# Reading the interface between a nanobody and a bacterial toxin

The starting design is a 126-residue nanobody modelled against a toxin from Sphingomonadaceae. Its long CDR3 loop runs alongside the toxin's first strand and reaches the neighboring helices, while its CDR2 region rests against other strands.

Target sequence: MPKIRLTVAARQDLIAIQDHGLEYFGLEAVRVHMQGFERIFALLRTHPAAGEARPDYGDGIRAFSHRPHRVLYHVGEQTILILRILHSAMDAPSALGRRP

Starting nanobody: QVQLVESGGGLVQPGGSLRLSCAASGFLLDGDVINWVRQPPGKGLEWVSGILWKGFFTTYADSVEGRFTIIRDNDKKMVYLQMTSLKTEDTAVYYCAKDEYDFDGDLSGPKLSVSEGQGTQVTVSS

Predicted complex (target, then binder):
């Protein structure tokens, strides 16, 4: 089974999501939301193609929804690389070959 | 094992431009990401930009998007950070680092860590 690895950017995204959640929704809501990411990463190890294919970002790149966020990841032979975790409202400039 | 060595820092005026270089020696794989990270005076590490070593994925911190461009040359094993419209807030020691964070089933307390290397100083001052 492939390893799940997070980019530096994706870890920073998680920190920002956690900080925002604590400010506006409280500790319990944040805990539940972060556990959702953990379950998604575990799912992607066994089902790498579970997310939507995003060839507009490049070969092997897919996205998996965890509302209000999307997990952007790259499927390699030995590694599932979590590239970014984006808020859906902030994803629009990345469409159609724009940089994320 | 890969070693990354930064260079190209210097003193520039606000609004100026500078290109940083990151020379890689050793092995880089498909799925490796090379990052620029900076440490402003008296502050912690701040992630700046990342590039997929073999692929078309680049990404930037909000604070530098539109001003900085990360560039890769696989044949020369180089990564560059082209900086334009520099601000005094960009003053920092800049490091390049490979991403090596493996998920172990727990997301508690992820944080940016200092990589190896001496970094290269960028000073933006009048």
């Amino acid at each position: 089974m492939p390893k799940i690895r997070l980019t530096v950017a994706a870890r920073q995204d998680l920190i920002a999501i956690q900080d925002h959640g604590l400010e506006y929704f409280g500790l319990e809501a944040v805990r539940v939301h972060m556990q959702g990411f953990e379950r998604i990463f575990a799912l992607l190890r066994t089902h790498p193609a579970a997310g939507e294919a995003r060839p507009d970002y490049g070969d092997g790149i897919r996205a998996f929804s965890h509302r209000p966020h999307r997990v952007l990841y790259h499927v390699g032979e030995q590694t599932i690389l979590i590239l970014r975790i984006l808020h859906s409202a902030m994803d629009a400039p990345s469409a159609l070959g724009r940089r994320p | 094992q890969v070693q990354l060595v930064e260079s190209g820092g210097g003193l520039v005026q606000p609004g100026g431009s500078l290109r940083l270089s990151c020379a890689a020696s050793g092995f880089l794989l498909d799925g490796d990401v090379i990052n620029w990270v900076r440490q402003p005076p008296g502050k912690g590490l701040e992630w700046v930009s990342g590039i997929l070593w073999k692929g078309f994925f680049t990404t930037y911190a909000d604070s530098v998007e539109g001003r900085f461009t990360i560039i890769r040359d696989n044949d020369k094993k180089m990564v560059y950070l082209q900086m334009t419209s520099l601000k005094t807030e960009d003053t920092a020691v800049y490091y390049c680092a490979k991403d090596e964070y493996d998920f172990d089933g727990d997301l508690s307390g992820p944080k940016l860590s200092v990589s190896e290397g001496q970094g290269t100083q960028v000073t933006v001052s009048s």

Numbering is sequential along each chain and follows no antibody scheme. Residues belong to the binder unless labeled as the target's. Nothing here is measured in a lab: both the structures and the effects of the edits are computed predictions.

Each variant is built on, and compared with, the best design so far, called the reference. At first that is the starting design.

## CDR3 along the target's first strand

Y101N/G105E changes Y101, which pairs backbones with target L6 and leans on target R11, and G105, which grazes target E38. Compared with the reference, it produces looser predicted binding. No reliable pose emerges, and neither edit can be singled out.

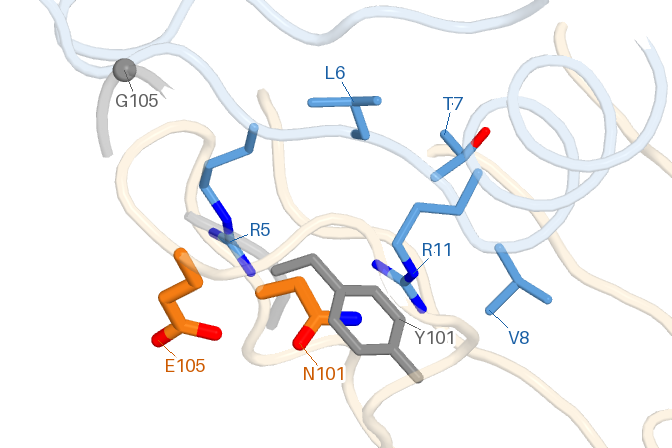
Y101N/G105E near target R5, L6, T7, V8 and R11, with old side chains in gray, new ones in orange and target residues in blue. Only one of the repeated predictions is pictured each time, with dashes for its possible hydrogen bonds; a bond that most other predictions lack is treated as absent in the text.

F56W/F103L replaces two phenylalanines. F56 only brushes target Y57, whereas F103 pairs backbones with target I4 and nestles among target I4, L6, E38 and F41. Here's what the pair does: it lowers predicted affinity. The binder's placement becomes uncertain. Leucine may fill the ring's space poorly, though the bulky tryptophan could also contribute.

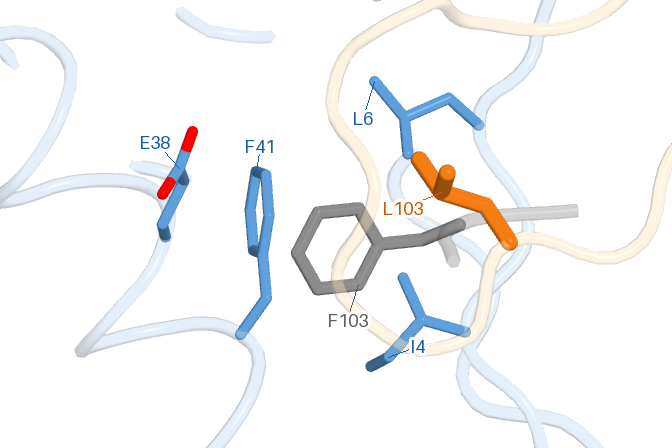
F103L with target I4, L6, E38 and F41.

D99A/K111E alters D99, which rests on target T7 and hydrogen-bonds to its backbone, and K111, which skims target R11. The variant behaves about like the reference in the prediction and is not kept. A99 just reaches target V8, and E111 has no steady partner. T59 loses its hydrogen bond to target R84, but new contacts, including a backbone bond from L107 to target R11, may compensate.

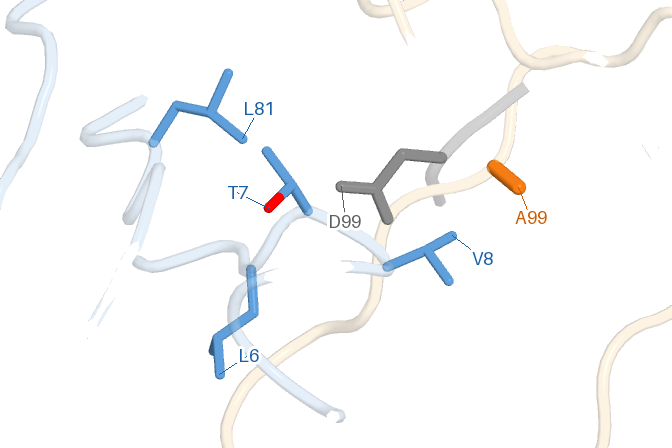
D99A with target L6, T7, V8 and L81.

## The CDR2 patch and the charges of CDR3

F57L/L112T edits F57, which lies against target I61 and L83, and L112, which meets target V8. Relative to the reference, the expected result is looser binding. There is no dependable pose to inspect, but both edits trim nonpolar surface that faces nonpolar partners.

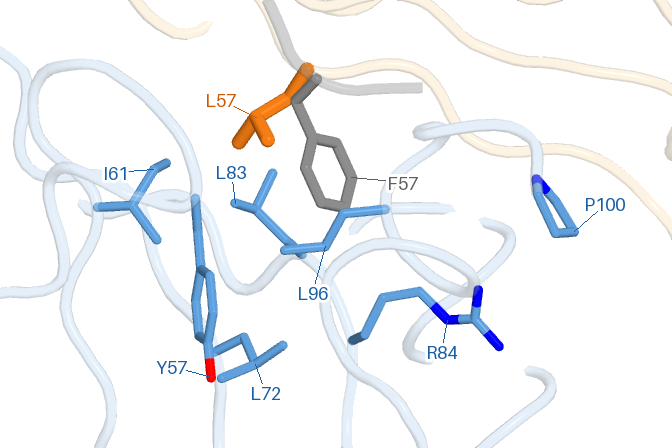
F57L with nearby target residues, including Y57, I61, L72 and L83.

D99E lengthens the side chain that bonds to the backbone of target T7 by one carbon. This lowers predicted affinity, and the model cannot place the binder with confidence. Since the charge is unchanged, and alanine is tolerated alongside K111E, limited room is a plausible explanation.

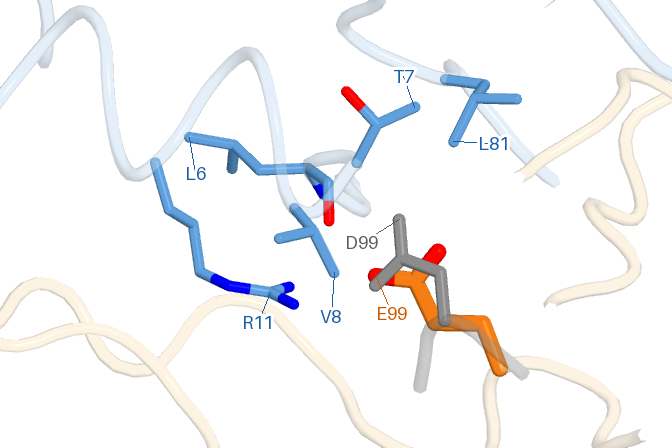
D99E with target L6, T7, V8, R11 and L81.

Y101R/D102N replaces the tyrosine beside target L6 and R11, along with the aspartate that forms salt bridges to target K3 and R5. The variant is predicted to be a weaker binder. Its contacts are unresolved, but adding positive charge and removing negative charge probably suits this basic stretch poorly.

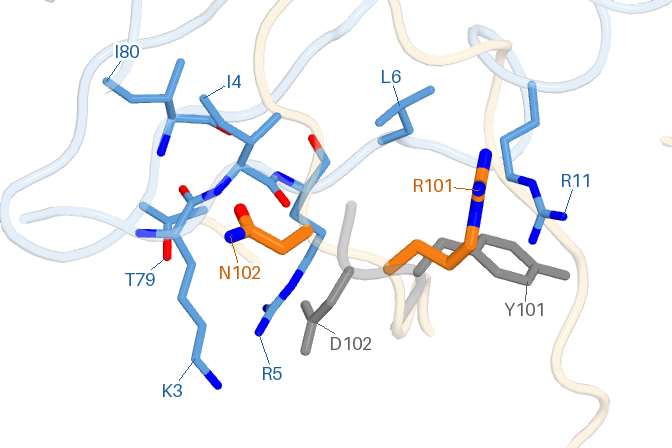
Y101R/D102N laid onto the reference pose, near target K3, I4, R5, L6 and R11.

F57L on its own shrinks the side chain covering target I61 and L83. Against the reference, it gives looser modelled binding, again with no trustworthy pose. This isolates position 57: being hydrophobic is apparently insufficient, and the broad, flat ring may be what fits.

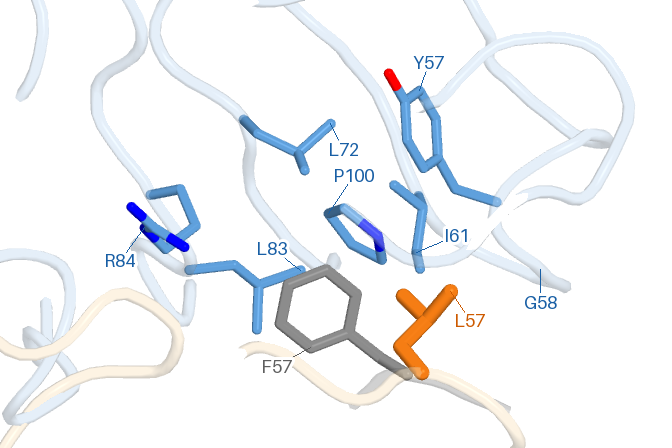
F57L laid onto the reference pose, near target Y57, I61, L72, L83 and R84.

D102R/K111Q reverses the charge facing target K3 and R5 and neutralizes the lysine at the fringe of target R11. The effect is a drop in predicted affinity. No clear pose results, though repulsion between R102 and the target's basic residues is a reasonable guess. The starting design remains the reference.

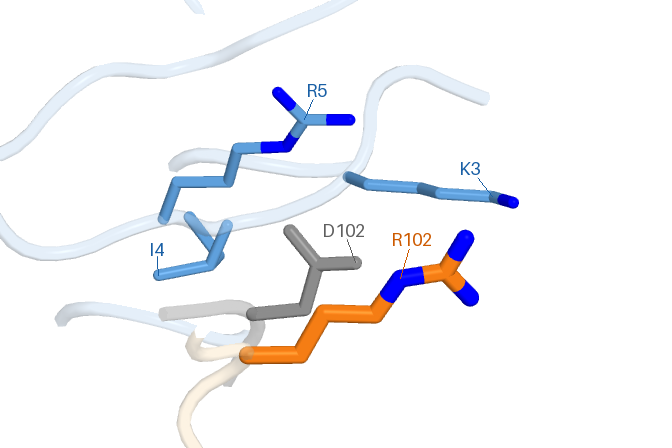
D102R with target K3, I4 and R5.

## The target's first helix and the CDR2 rim

P110I swaps a proline resting on target R11 for a branched hydrophobic residue. The variant behaves as a greatly improved binder in the prediction and becomes the reference.

I110 keeps the contact with target R11 and also reaches target L14. Nearby, W47 gains packing and a backbone hydrogen bond with target Q12, and K111 gains a backbone bond to target R11, although D99 loses its bond to target T7. Isoleucine probably covers more of the helix's nonpolar face, and removing proline's constraint may let the loop settle.

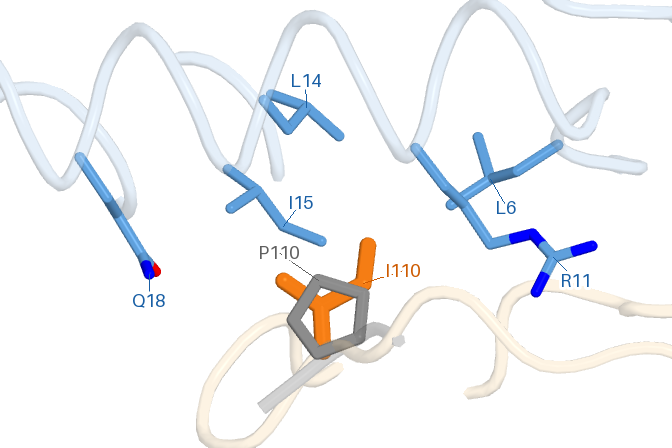
P110I with target L6, R11, L14, I15 and Q18.

F56N/K111R changes F56, now lightly touching target Y57, G58 and R99, and K111, with its backbone bond to target R11. Compared with the reference, it produces tighter predicted binding, so both edits carry forward. N56 still grazes target Y57 and G58, and R111 keeps the same bond. These contacts do not explain the gain.

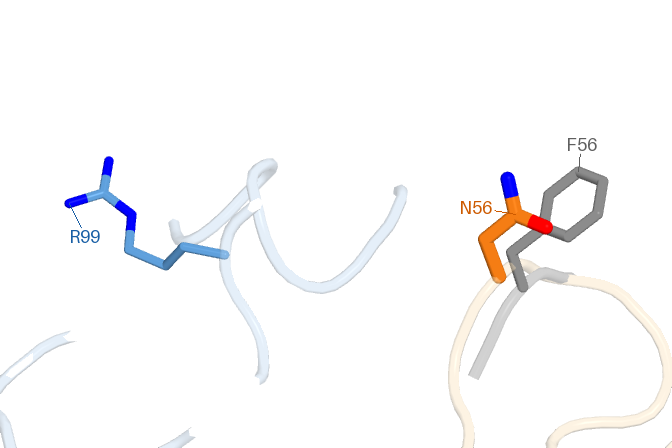
F56N with target R99.

N56F restores phenylalanine at the edge of target Y57 and G58, leaving R111 in place. Here's what the reversal does: it lowers expected affinity, so N56 stays. F56 makes the same faint contacts, but F57 trades target Y57 and L72 for target L96, and L52 leaves target H74. Asparagine itself therefore helps, perhaps by influencing how its neighbors sit.

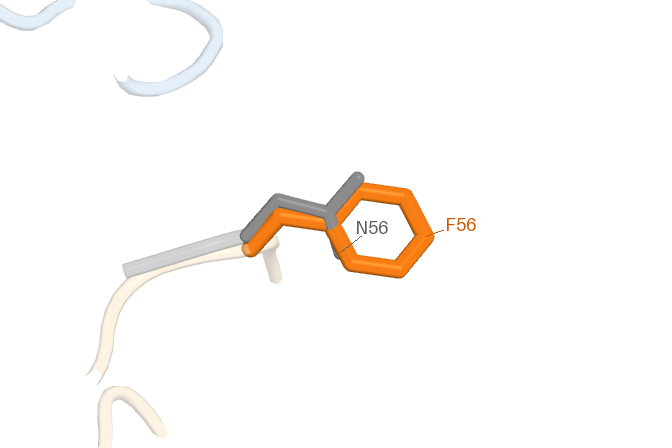
N56F, with no target residue near enough to be drawn.

## CDR3 against the helices, and the surrounding edge

F103L/D106T alters the ring lodged among target I4, L6, E38 and F41, plus an aspartate close to the like charge of target E38. The variant is modelled as a much weaker binder. L103 retains its backbone pairing and its contacts with target I4 and F41, but loses target L6 and E38. T106 merely brushes target E38. Lost packing likely outweighs any relief from repulsion, though the edits are not separated.

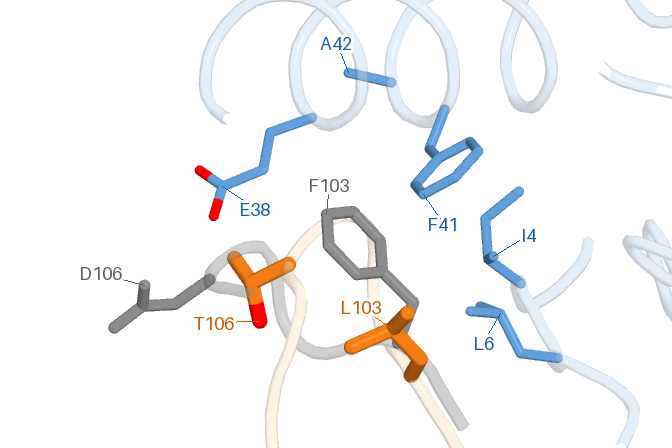
F103L/D106T with target I4, L6, E38, F41 and A42.

R111K/S113T makes conservative swaps at two residues with backbone hydrogen bonds to target R11. Predicted binding is about equivalent to that of the reference, which is retained. Both bonds persist, as might be expected when the backbone does the work.

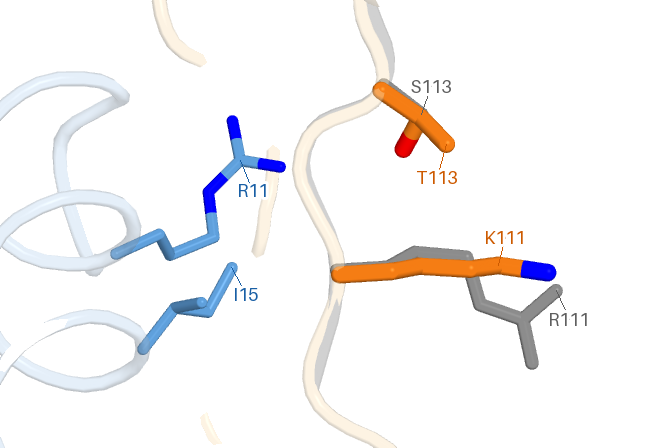
R111K/S113T with target R11 and I15.

N56L/E100D edits two lightly engaged residues: N56, beside target Y57 and G58, and E100, beside target R5. Together the edits reduce computed affinity. L56 finds no lasting contact, and D100 only skims target R5 and R11. The contacts offer little explanation, but the result is consistent with a preference for a polar residue at 56.

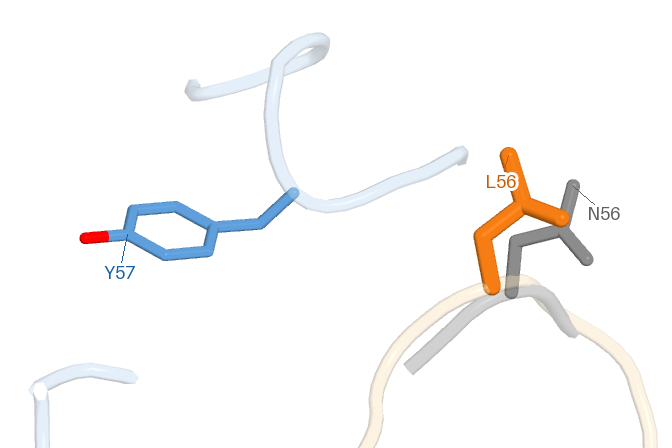
N56L with target Y57.

G105L/I110Y adds bulk at G105, which grazes target E38, and at I110, which sits on target R11 and L14. The variant comes out as a severely compromised binder in the prediction. The pose shifts, with L105 meeting target F41 and Y110 lying on target V8 and R11, away from target L14. D102 loses its salt bridge to target R5, and W47 its bond to target Q12. Either larger side chain could be pushing the loop out of position.

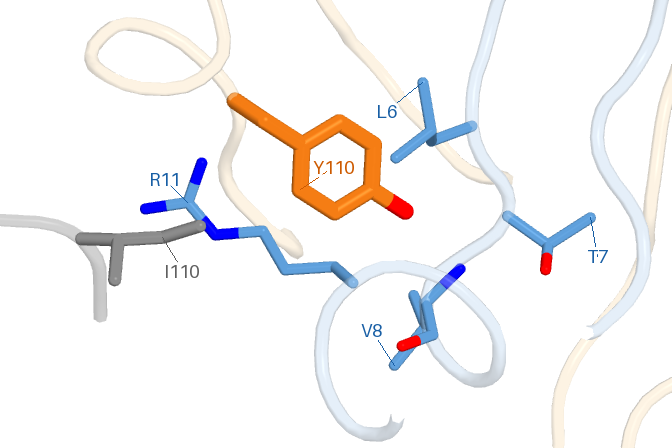
I110Y with target L6, T7, V8 and R11, the reference binder laid onto the new pose.

## CDR1 and the nonpolar contacts of CDR3

G31E/F103Y gives a side chain to G31, which just reaches target L81, and adds a hydroxyl to the ring among target I4, L6, E38 and F41. Compared with the reference, it yields tighter predicted binding, and both edits are kept.

E31 hydrogen-bonds to the backbone of target E77, Q78 and T79, and to the side chain of target T79. Y103 preserves the phenylalanine's contacts, while D99 gains a salt bridge to target R11. A carboxylate suits a loop's exposed backbone amides, so E31 plausibly contributes, but neither edit is tested alone.

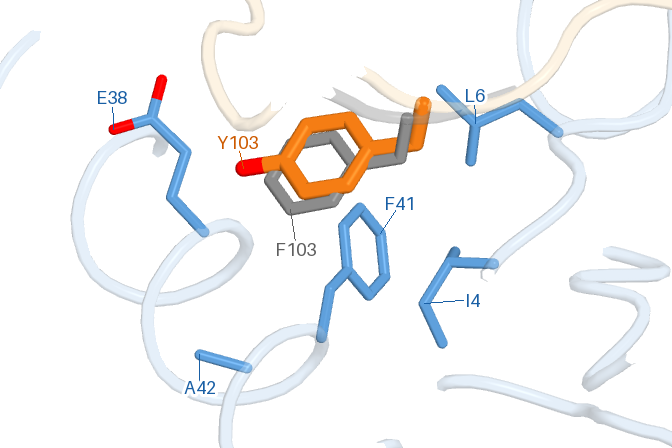
F103Y with target I4, L6, E38, F41 and A42.

Y103L/I110R replaces that tyrosine and the isoleucine now resting on target L14 and I15. The pair sharply lowers predicted affinity and is dropped. In a shifted pose, L103 scarcely reaches target I4, R110 only brushes target R11, and E31 loses its bond to the side chain of target T79. A new salt bridge from D104 to target R45 apparently cannot offset the lost nonpolar packing.

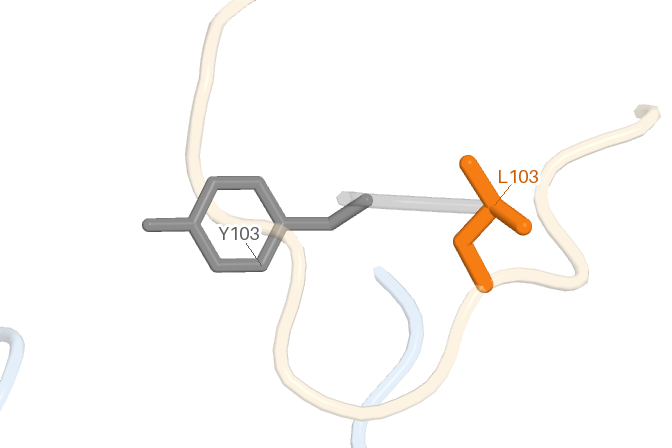
Y103L with the reference binder laid onto the new pose and no target residues drawn.

## What this target wants

The best design carries G31E/F56N/F103Y/P110I/K111R. It has a confidently modelled interface and is predicted to bind far better than the start.

Final nanobody: QVQLVESGGGLVQPGGSLRLSCAASGFLLDEDVINWVRQPPGKGLEWVSGILWKGNFTTYADSVEGRFTIIRDNDKKMVYLQMTSLKTEDTAVYYCAKDEYDYDGDLSGIRLSVSEGQGTQVTVSS

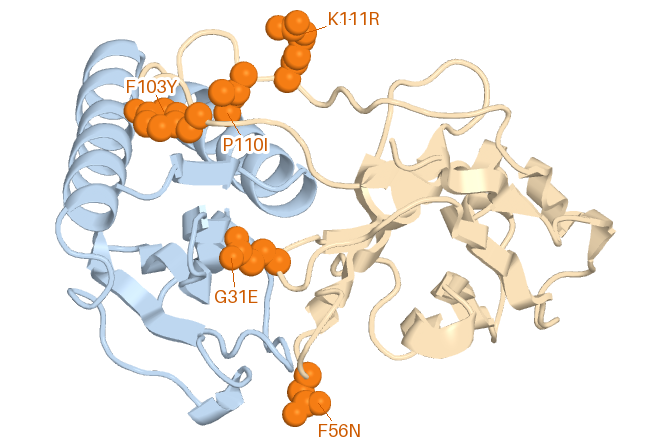
The final complex, with the target in pale blue, the binder in pale orange and side chains that differ from the start as orange spheres.

The predictions favor a CDR3 that pairs backbones with the target's first strand through positions 101 and 103. They support keeping tyrosine at 101, an acid at 102 opposite target K3 and R5, and an aromatic ring at 103, though this evidence comes from paired edits.

Single edits give the clearest preferences: isoleucine at 110 against the helix around target L14, phenylalanine over leucine at 57 against target I61 and L83, and asparagine over phenylalanine at 56. Glutamate at 31 appears well matched to the backbone around target Q78. Position 111 bonds through its backbone and seems to accept lysine or arginine.

The predictions argue against lengthening D99 to glutamate, placing positive charge beside the target's basic strand, or shrinking the ring at 57 or 103 to leucine. Tyrosine and arginine at 110 also look unfavorable, although each appears only alongside another edit.